# A nanobody against an Mth938-like domain-containing protein

A glutamate on a strand of the target, an Mth938-like domain-containing protein, sits where two nanobody loops meet. In the starting design, it takes hydrogen bonds from both CDR2 and CDR3. All structures and binding outcomes here come from computation, not measurement.

Target sequence: MIDSYSFGRIVIDGKTYTSDVIIYPDNVNDCWWRKSGHLLQNEDLTDVIQYNPEVLIVGTGDNGLMKVPNDTKQFLESKGIELISEETRKACDIYNKLKGRRKVVAAFHLTC

Starting nanobody: QVQLVESGGGLVQPGGSLRLSCAASGFTRSGPTMGWFRQDPGKEREFVAALNYNIDLTAYADSVKGRFTISRDNAKNTLYLQMNNPKPEDTAVYYCARLRFSYFTRNPDEYHYWGQGTQVTVSS

Computed backbone of the complex, before any changes:
Amino acid sequence: MIDSYSFGRIVIDGKTYTSDVIIYPDNVNDCWWRKSGHLLQNEDLTDVIQYNPEVLIVGTGDNGLMKVPNDTKQFLESKGIELISEETRKACDIYNKLKGRRKVVAAFHLTC
Amino acid sequence: QVQLVESGGGLVQPGGSLRLSCAASGFTRSGPTMGWFRQDPGKEREFVAALNYNIDLTAYADSVKGRFTISRDNAKNTLYLQMNNPKPEDTAVYYCARLRFSYFTRNPDEYHYWGQGTQVTVSS
Repeated sequence: MIDSYSFGRIVIDGKTYTSDVIIYPDNVNDCWWRKSGHLLQNEDLTDVIQYNPEVLIVGTGDNGLMKVPNDTKQFLESKGIELISEETRKACDIYNKLKGRRKVVAAFHLTC
Repeated sequence: QVQLVESGGGLVQPGGSLRLSCAASGFTRSGPTMGWFRQDPGKEREFVAALNYNIDLTAYADSVKGRFTISRDNAKNTLYLQMNNPKPEDTAVYYCARLRFSYFTRNPDEYHYWGQGTQVTVSS
């Protein structure tokens, strides 16, 4: 359950995180790094793909500046994963809507 | 050939209702996300609502939440926007749009397929 989000800060099940996160049903990876800060590439999602969720929710930052290129969209589609990409505040709302209905993983950029 | 055709626009009184339709044809391998956007002359297209019918996800712009409802008739391959209690600021050209991939976003720049638009005018 995402309790709150603001620029650079997210509270998940009462715990505060200040770095980019990947949220799994059972744990939170608070050390998520991307090769390019504003580009989400297949190599940034290796562990997510191995987990094999039904839905991947991507929070593209407070202002939506992170891009999801077409080859990443096509790769996720080829694995049967529904991709949602929104500014992180809206992505948090979607996560809370879906987490009890689908096997969901969320990858959130918290800042720009 | 893929096509999105909007209909149902027109003049409506404040507090009334209007239902927009978007008939989709020729789509065999596009994604499950369709949306409604609107545009005033001289302004950028504005997100109104979107629906991913594979996961039953809807999203609405804050300005229309609680007043507009997006839905789809699977059998008719038709997307709807039910506009209840419209206000003068809802006056715009309304566009139906669809994503190519299995992808959900409210960002209009990501939508690949667009209809020609239908005018909605809310009298003051």

Numbering runs sequentially along each chain, with no antibody scheme. The glutamate is the target's E82, on a strand that continues to E86. CDR3 follows this strand and reaches the helix bearing K73 and E77, while CDR2 extends toward I94 and K97. Every mutation is in the nanobody, and each variant is compared with the reference, the best design so far.

## CDR3 along the strand, with CDR2 beside it

What happens when T58G is combined with F104Y? The backbone of T58 hydrogen-bonds to the target's K97, while F104 pairs its backbone with L83 and S85 and rests its ring on I84. Predicted binding is much weaker. Both positions keep their backbone bonds and Y104 also reaches E86, but the nanobody's N54 loses its bond to E82. Glycine's flexibility or the added hydroxyl could be responsible.

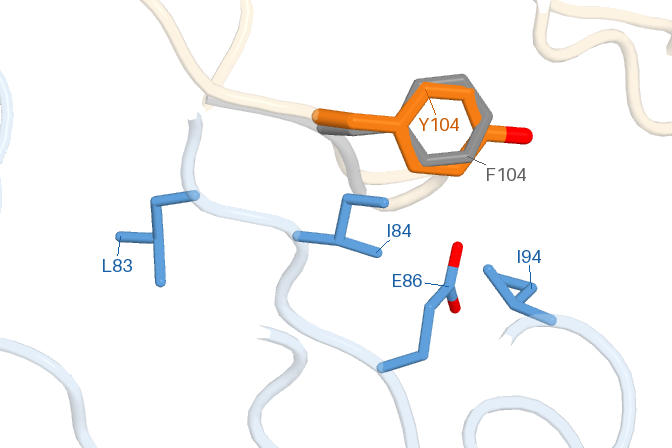
F104Y near L83, I84, E86 and I94, with the old side chain gray, the new one orange and target residues blue. Dashes in these pictures mark polar contacts in a single prediction; the text counts only contacts that most of the models share.

How do N52Q and F101N fare together? N52 hydrogen-bonds to the target's E82, and F101 lies against N70, K73 and Q74. The pair is predicted to be severely damaging, and no reliable binding arrangement emerges. A longer amide may miss E82, and asparagine covers less of the helix than a ring does, but the effects cannot be separated.

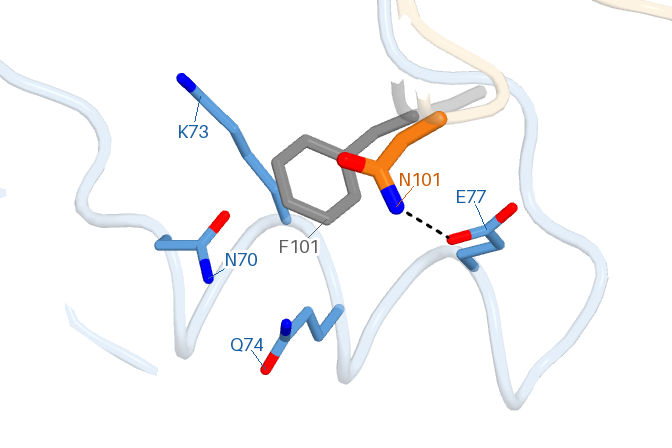
F101N with the target's N70, K73, Q74 and E77.

What does S102N do? S102 touches the target's E77, bonds to it through the backbone, and hydrogen-bonds to E82. The mutation is predicted to be tolerated, with no clear gain, so the reference stays. N102 contacts both glutamates and keeps the E82 bond, though not the backbone bond to E77. Its amide probably stands in for the hydroxyl as a donor.

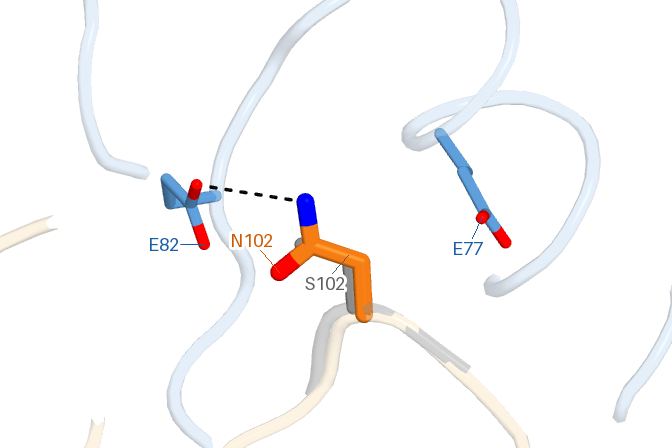
S102N with the target's E77 and E82.

Does T105S, the removal of one methyl group, matter? T105 hydrogen-bonds to the backbone of the target's S85. Predicted affinity is lower. S105 only grazes S85 and E86, which suggests that threonine's branch holds the hydroxyl in position to bond.

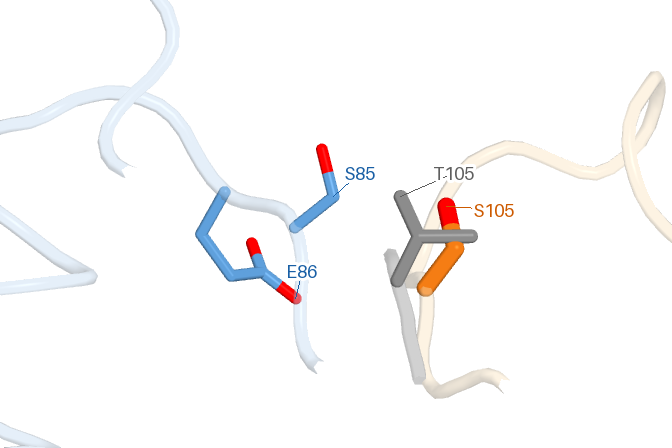
T105S with the target's S85 and E86.

What is the effect of F104D? The mutation puts a carboxylate in place of the ring that covers the target's I84, where the two backbones pair. It is computed to be highly unfavorable. The model finds no dependable placement for the nanobody, plausibly because burying a charge against isoleucine, near the acidic E86, is costly.

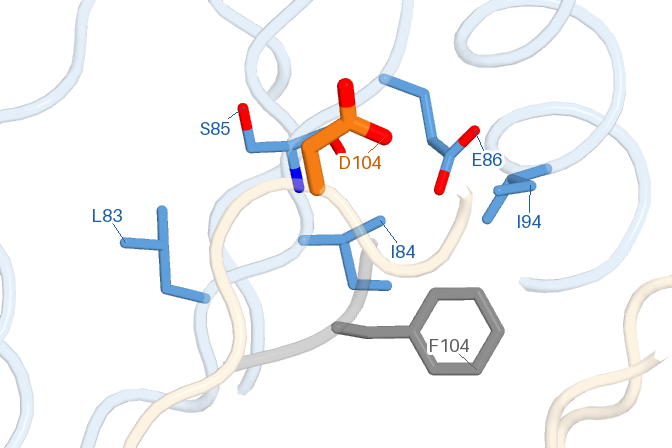
F104D laid onto the reference's pose, with the target's L83, I84, S85, E86 and I94.

## The hydrophobic patch and the borders of E82

How does CDR2 respond to L57P? L57 nestles against the target's I84 and I94. Predicted binding is far weaker, and the position of the nanobody becomes uncertain. Proline lacks leucine's reach and constrains the backbone, so it may both uncover the patch and distort the loop.

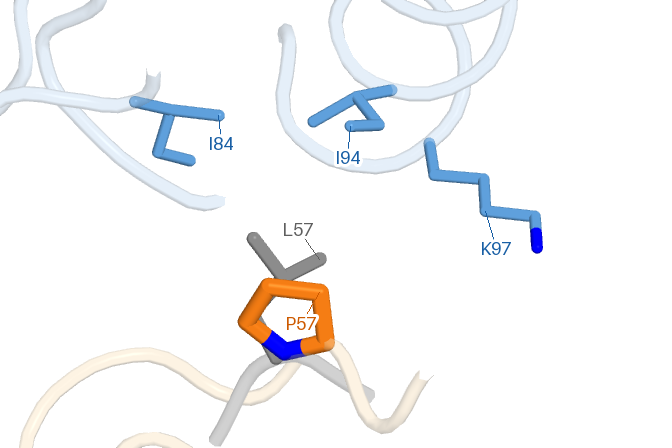
L57P with the target's I84, I94 and K97.

What does P32R bring to CDR1? P32 only brushes the target's E82. The mutation is computed to be unfavorable. Despite its positive charge, R32 makes just as little contact, and the nanobody's S102 loses its backbone bond to E77. The proline may help shape the neighboring loops.

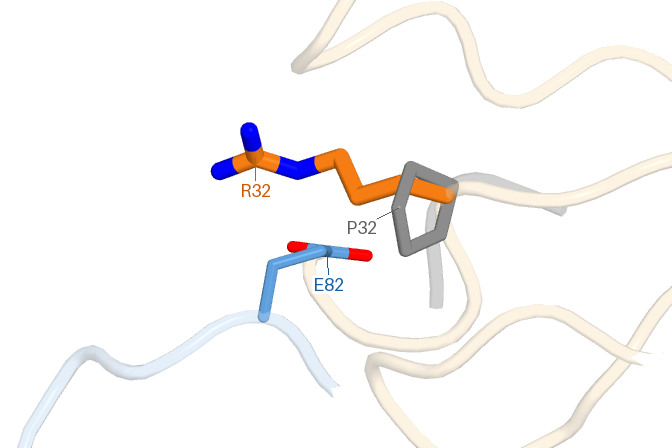
P32R with the target's E82.

What follows from Y103A? Y103 lies across the target's K73, L83 and S85 and hydrogen-bonds to S85. Predicted affinity is much lower. A103 scarcely reaches L83, and the nanobody also loses contacts from I55 to E82, L57 to I84 and S102 to E77. A side chain that spans helix and strand seems to steady the wider interface.

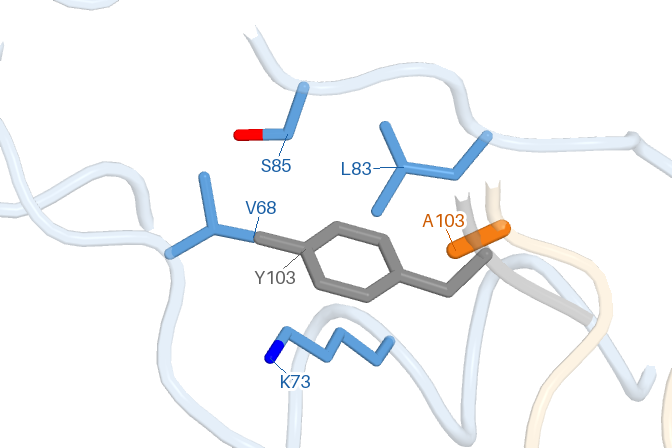
Y103A with the target's V68, K73, L83 and S85.

And F104S? Here a small, neutral side chain replaces the ring on the target's I84, next to the backbone bonds with L83 and S85. This is predicted to be very damaging, leaving no well-defined complex. Since serine and aspartate both do badly, the likely shared cause is the loss of hydrophobic cover.

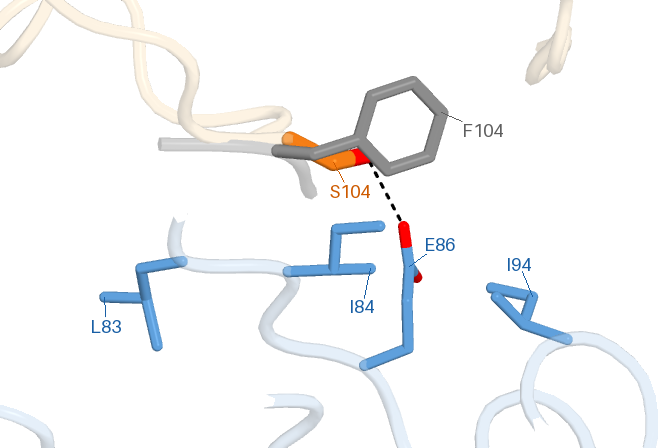
F104S with the target's L83, I84, E86 and I94.

What if D56T accompanies F104Y? D56 is at the fringe of the target's R101 and R102, while F104 covers I84 and pairs with the strand. Predicted binding is far weaker, with no trustworthy docking. Removing an acid near two arginines may cost some attraction. Tyrosine also falls under suspicion, having appeared in two poor variants, but it is never tested alone.

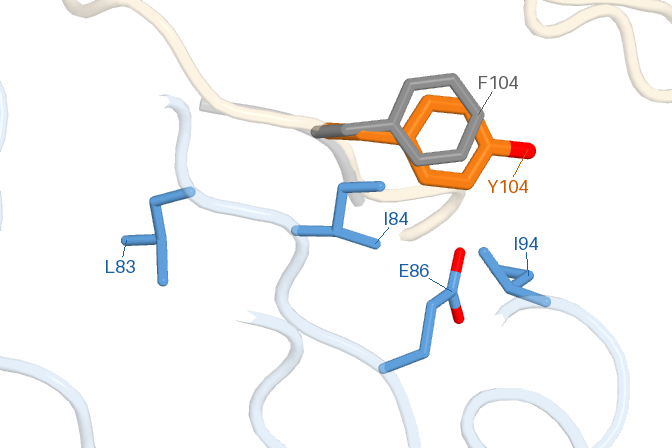
F104Y with the target's L83, I84, E86 and I94.

## The acidic ends of the strand

What does R106S change? R106 forms a salt bridge and a backbone hydrogen bond with the target's E86, but also presses against the positively charged K90. Predicted affinity is higher, and this variant becomes the reference. S106 keeps the backbone bond and makes another hydrogen bond to E86, while the nanobody's I55 gains a backbone bond to R102. Relief from repulsion with K90 probably outweighs the lost salt bridge.

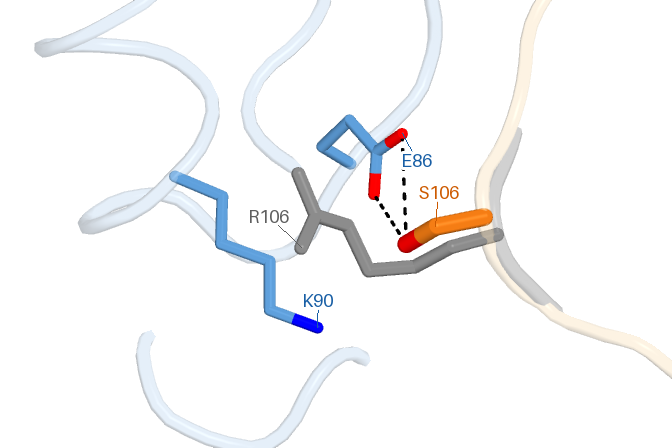
R106S with the target's E86 and K90.

How does the new reference take N54E with T105Y? In this model N54 only skims the target's E82 and R102, and T105 bonds to the backbone of S85. The combination is computed to be strongly unfavorable, and no convincing complex forms. E54 might repel E82, and tyrosine is probably too long to reproduce threonine's bond. Either could suffice.

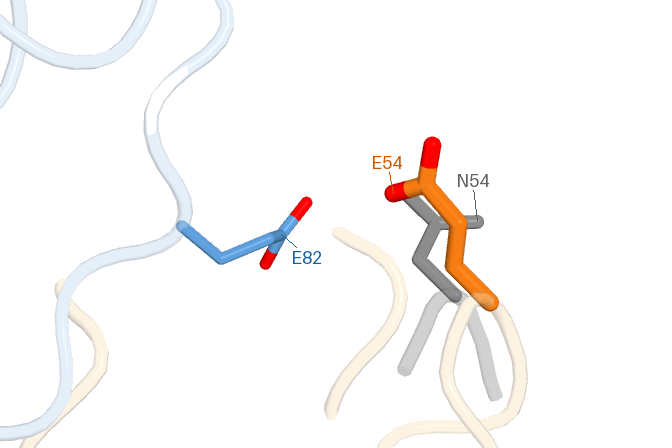
N54E laid onto the reference's pose, with the target's E82.

What does S102N do now that S106 is present? S102 still touches the target's E77 and bonds to both it and E82. Predicted binding is essentially unchanged, and the mutation is not kept. N102 retains the E82 bond and contact with E77, but the backbone bond goes, as do the nanobody's contacts from N52 to E82, I55 to the target's V55, and F101 to K73. The contacts do not explain why these losses cost so little.

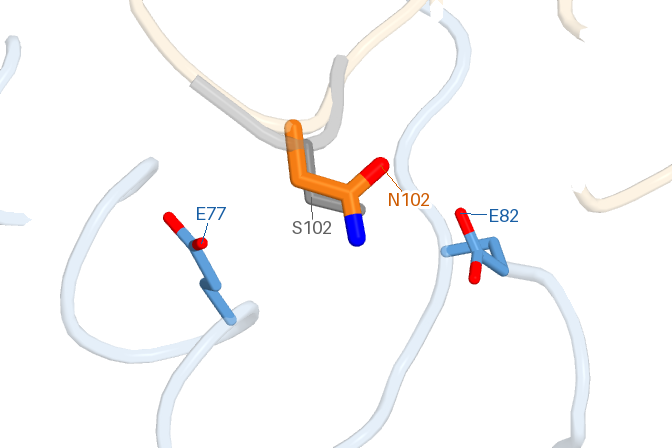
S102N with the target's E77 and E82.

## Between the helix and the strand, and across to CDR2

What comes of pairing S102I with Y103H? S102 bonds to the target's E77 and E82, and Y103 leans on K73, L83 and S85. The pair is predicted to be advantageous, and both mutations enter the reference. I102 keeps the backbone bond to E77 and lies against both glutamates, giving up the E82 bond. H103 fits along L83, I84 and S85 and hydrogen-bonds to S85. A closer fit to the strand may explain the gain, though neither mutation can be credited alone.

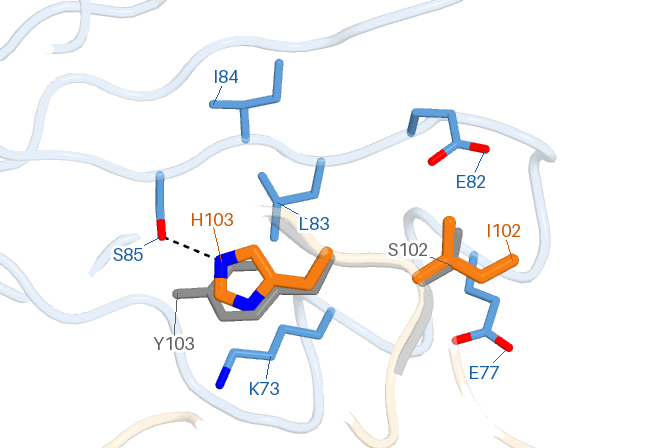
Y103H and S102I with the target's K73, E77, E82, L83, I84 and S85.

How does I55W play out? I55 sits against the target's E82 and bonds through its backbone to R102. Predicted affinity is lower. W55 hydrogen-bonds to E82 and reaches L83, but the R102 bond disappears. The nanobody's N52 and N54 also lose their bonds to E82, and L57 leaves I94. The bulky indole appears to displace more than it contributes.

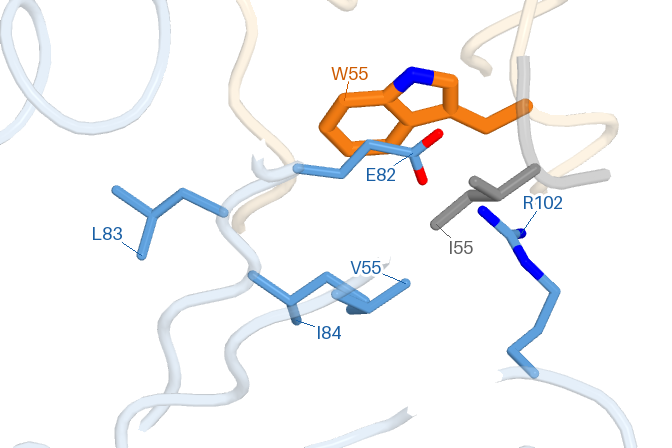
I55W with the target's V55, E82, L83, I84 and R102.

What about two leucines, I102L and F104L? I102 contacts the target's E77 and E82, with a backbone bond to E77, and F104 covers I84 while pairing with the strand. Predicted binding is weaker. L102 adds contact with G80 and trades the E77 backbone bond for one with L83. L104 keeps the pairing and the I84 contact, but the nanobody's L57 loses I94. Leucine may support the hydrophobic cluster less well than a ring, although position 102 could also be responsible.

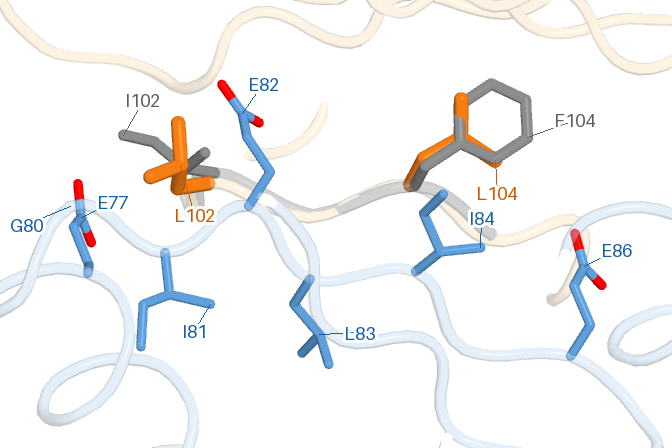
I102L and F104L with the target's E77, G80, I81, E82, L83, I84 and E86.

Where do I55Q and I102P lead? Both isoleucines touch the target's E82, and their backbones bond to R102 and E77, respectively. The variant is computed to be very unfavorable. Q55 makes no lasting contact, and P102 touches E77 without bonding to it. The nanobody's S106 gains a bond to K90, but N54 loses E82 and L57 loses I94 and L98. Glutamine's polarity and proline's missing backbone NH are both plausible causes.

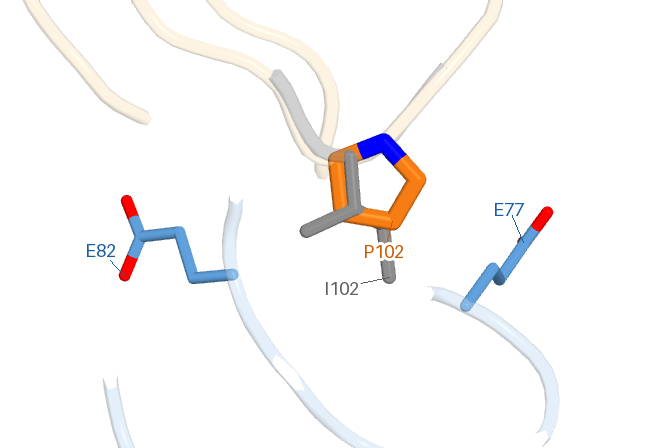
I102P with the target's E77 and E82.

What results from I102N with H103E? I102 lies against the target's E77 and E82, and H103 follows L83 to S85, bonding to S85. Predicted affinity is higher, so both mutations are adopted. N102 keeps the backbone bond to E77 and adds one with L83. E103 contacts L83, bonds through its backbone to E82 and forms a salt bridge with K73. The nanobody's I55 gains contact with I84 and R102, while N54 loses its E82 bond and L57 loses L98. Since asparagine was neutral in earlier settings, the salt bridge is an appealing explanation, but E103 is not tested alone.

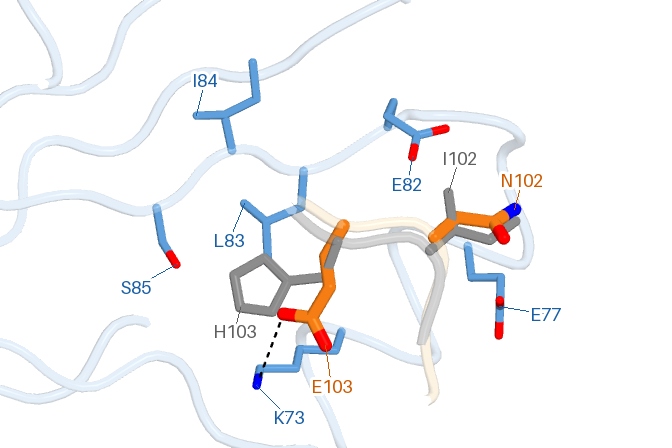
H103E and I102N with the target's K73, E77, E82, L83, I84 and S85.

## The whole interface

The best design carries S102N, Y103E and R106S relative to the start. Its predicted binding is far stronger, and its interface is modelled with confidence.

Final nanobody: QVQLVESGGGLVQPGGSLRLSCAASGFTRSGPTMGWFRQDPGKEREFVAALNYNIDLTAYADSVKGRFTISRDNAKNTLYLQMNNPKPEDTAVYYCARLRFNEFTSNPDEYHYWGQGTQVTVSS

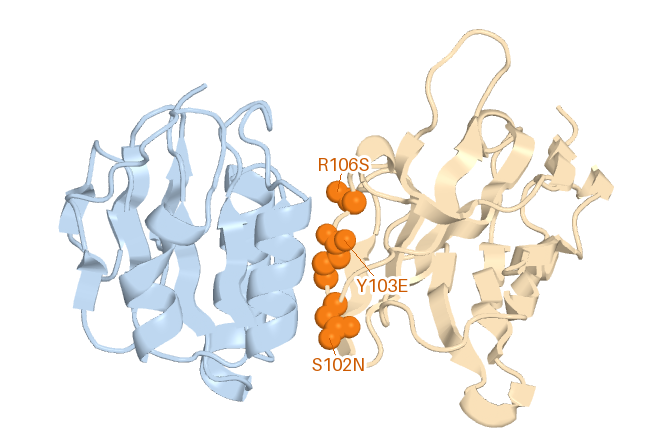
The final complex, with the target pale blue, the nanobody pale orange and the side chains that differ from the start as orange spheres.

What does this target want from a binder? The predictions favor a CDR3 whose backbone pairs with the target's L83 and S85, with phenylalanine at 104 covering I84 and threonine at 105 bonding to the strand. In CDR2, they favor aliphatic side chains at 55 and 57 over I84 and I94. The best design also retains N52 as a donor to E82, the backbone bond from T58 to K97, and F101 against the helix.

Position 102 accepts serine, asparagine or, alongside H103, isoleucine. Position 103 appears to need enough length to reach the strand or K73; the best design has glutamate there, joining the nanobody's E110 in pairing with that lysine. At 106, the predictions favor a small, neutral partner for E86.

They argue against small polar or charged residues at 104, alanine at 103, proline at 57, tryptophan at 55, arginine at 32, and a positive charge beside the target's K90.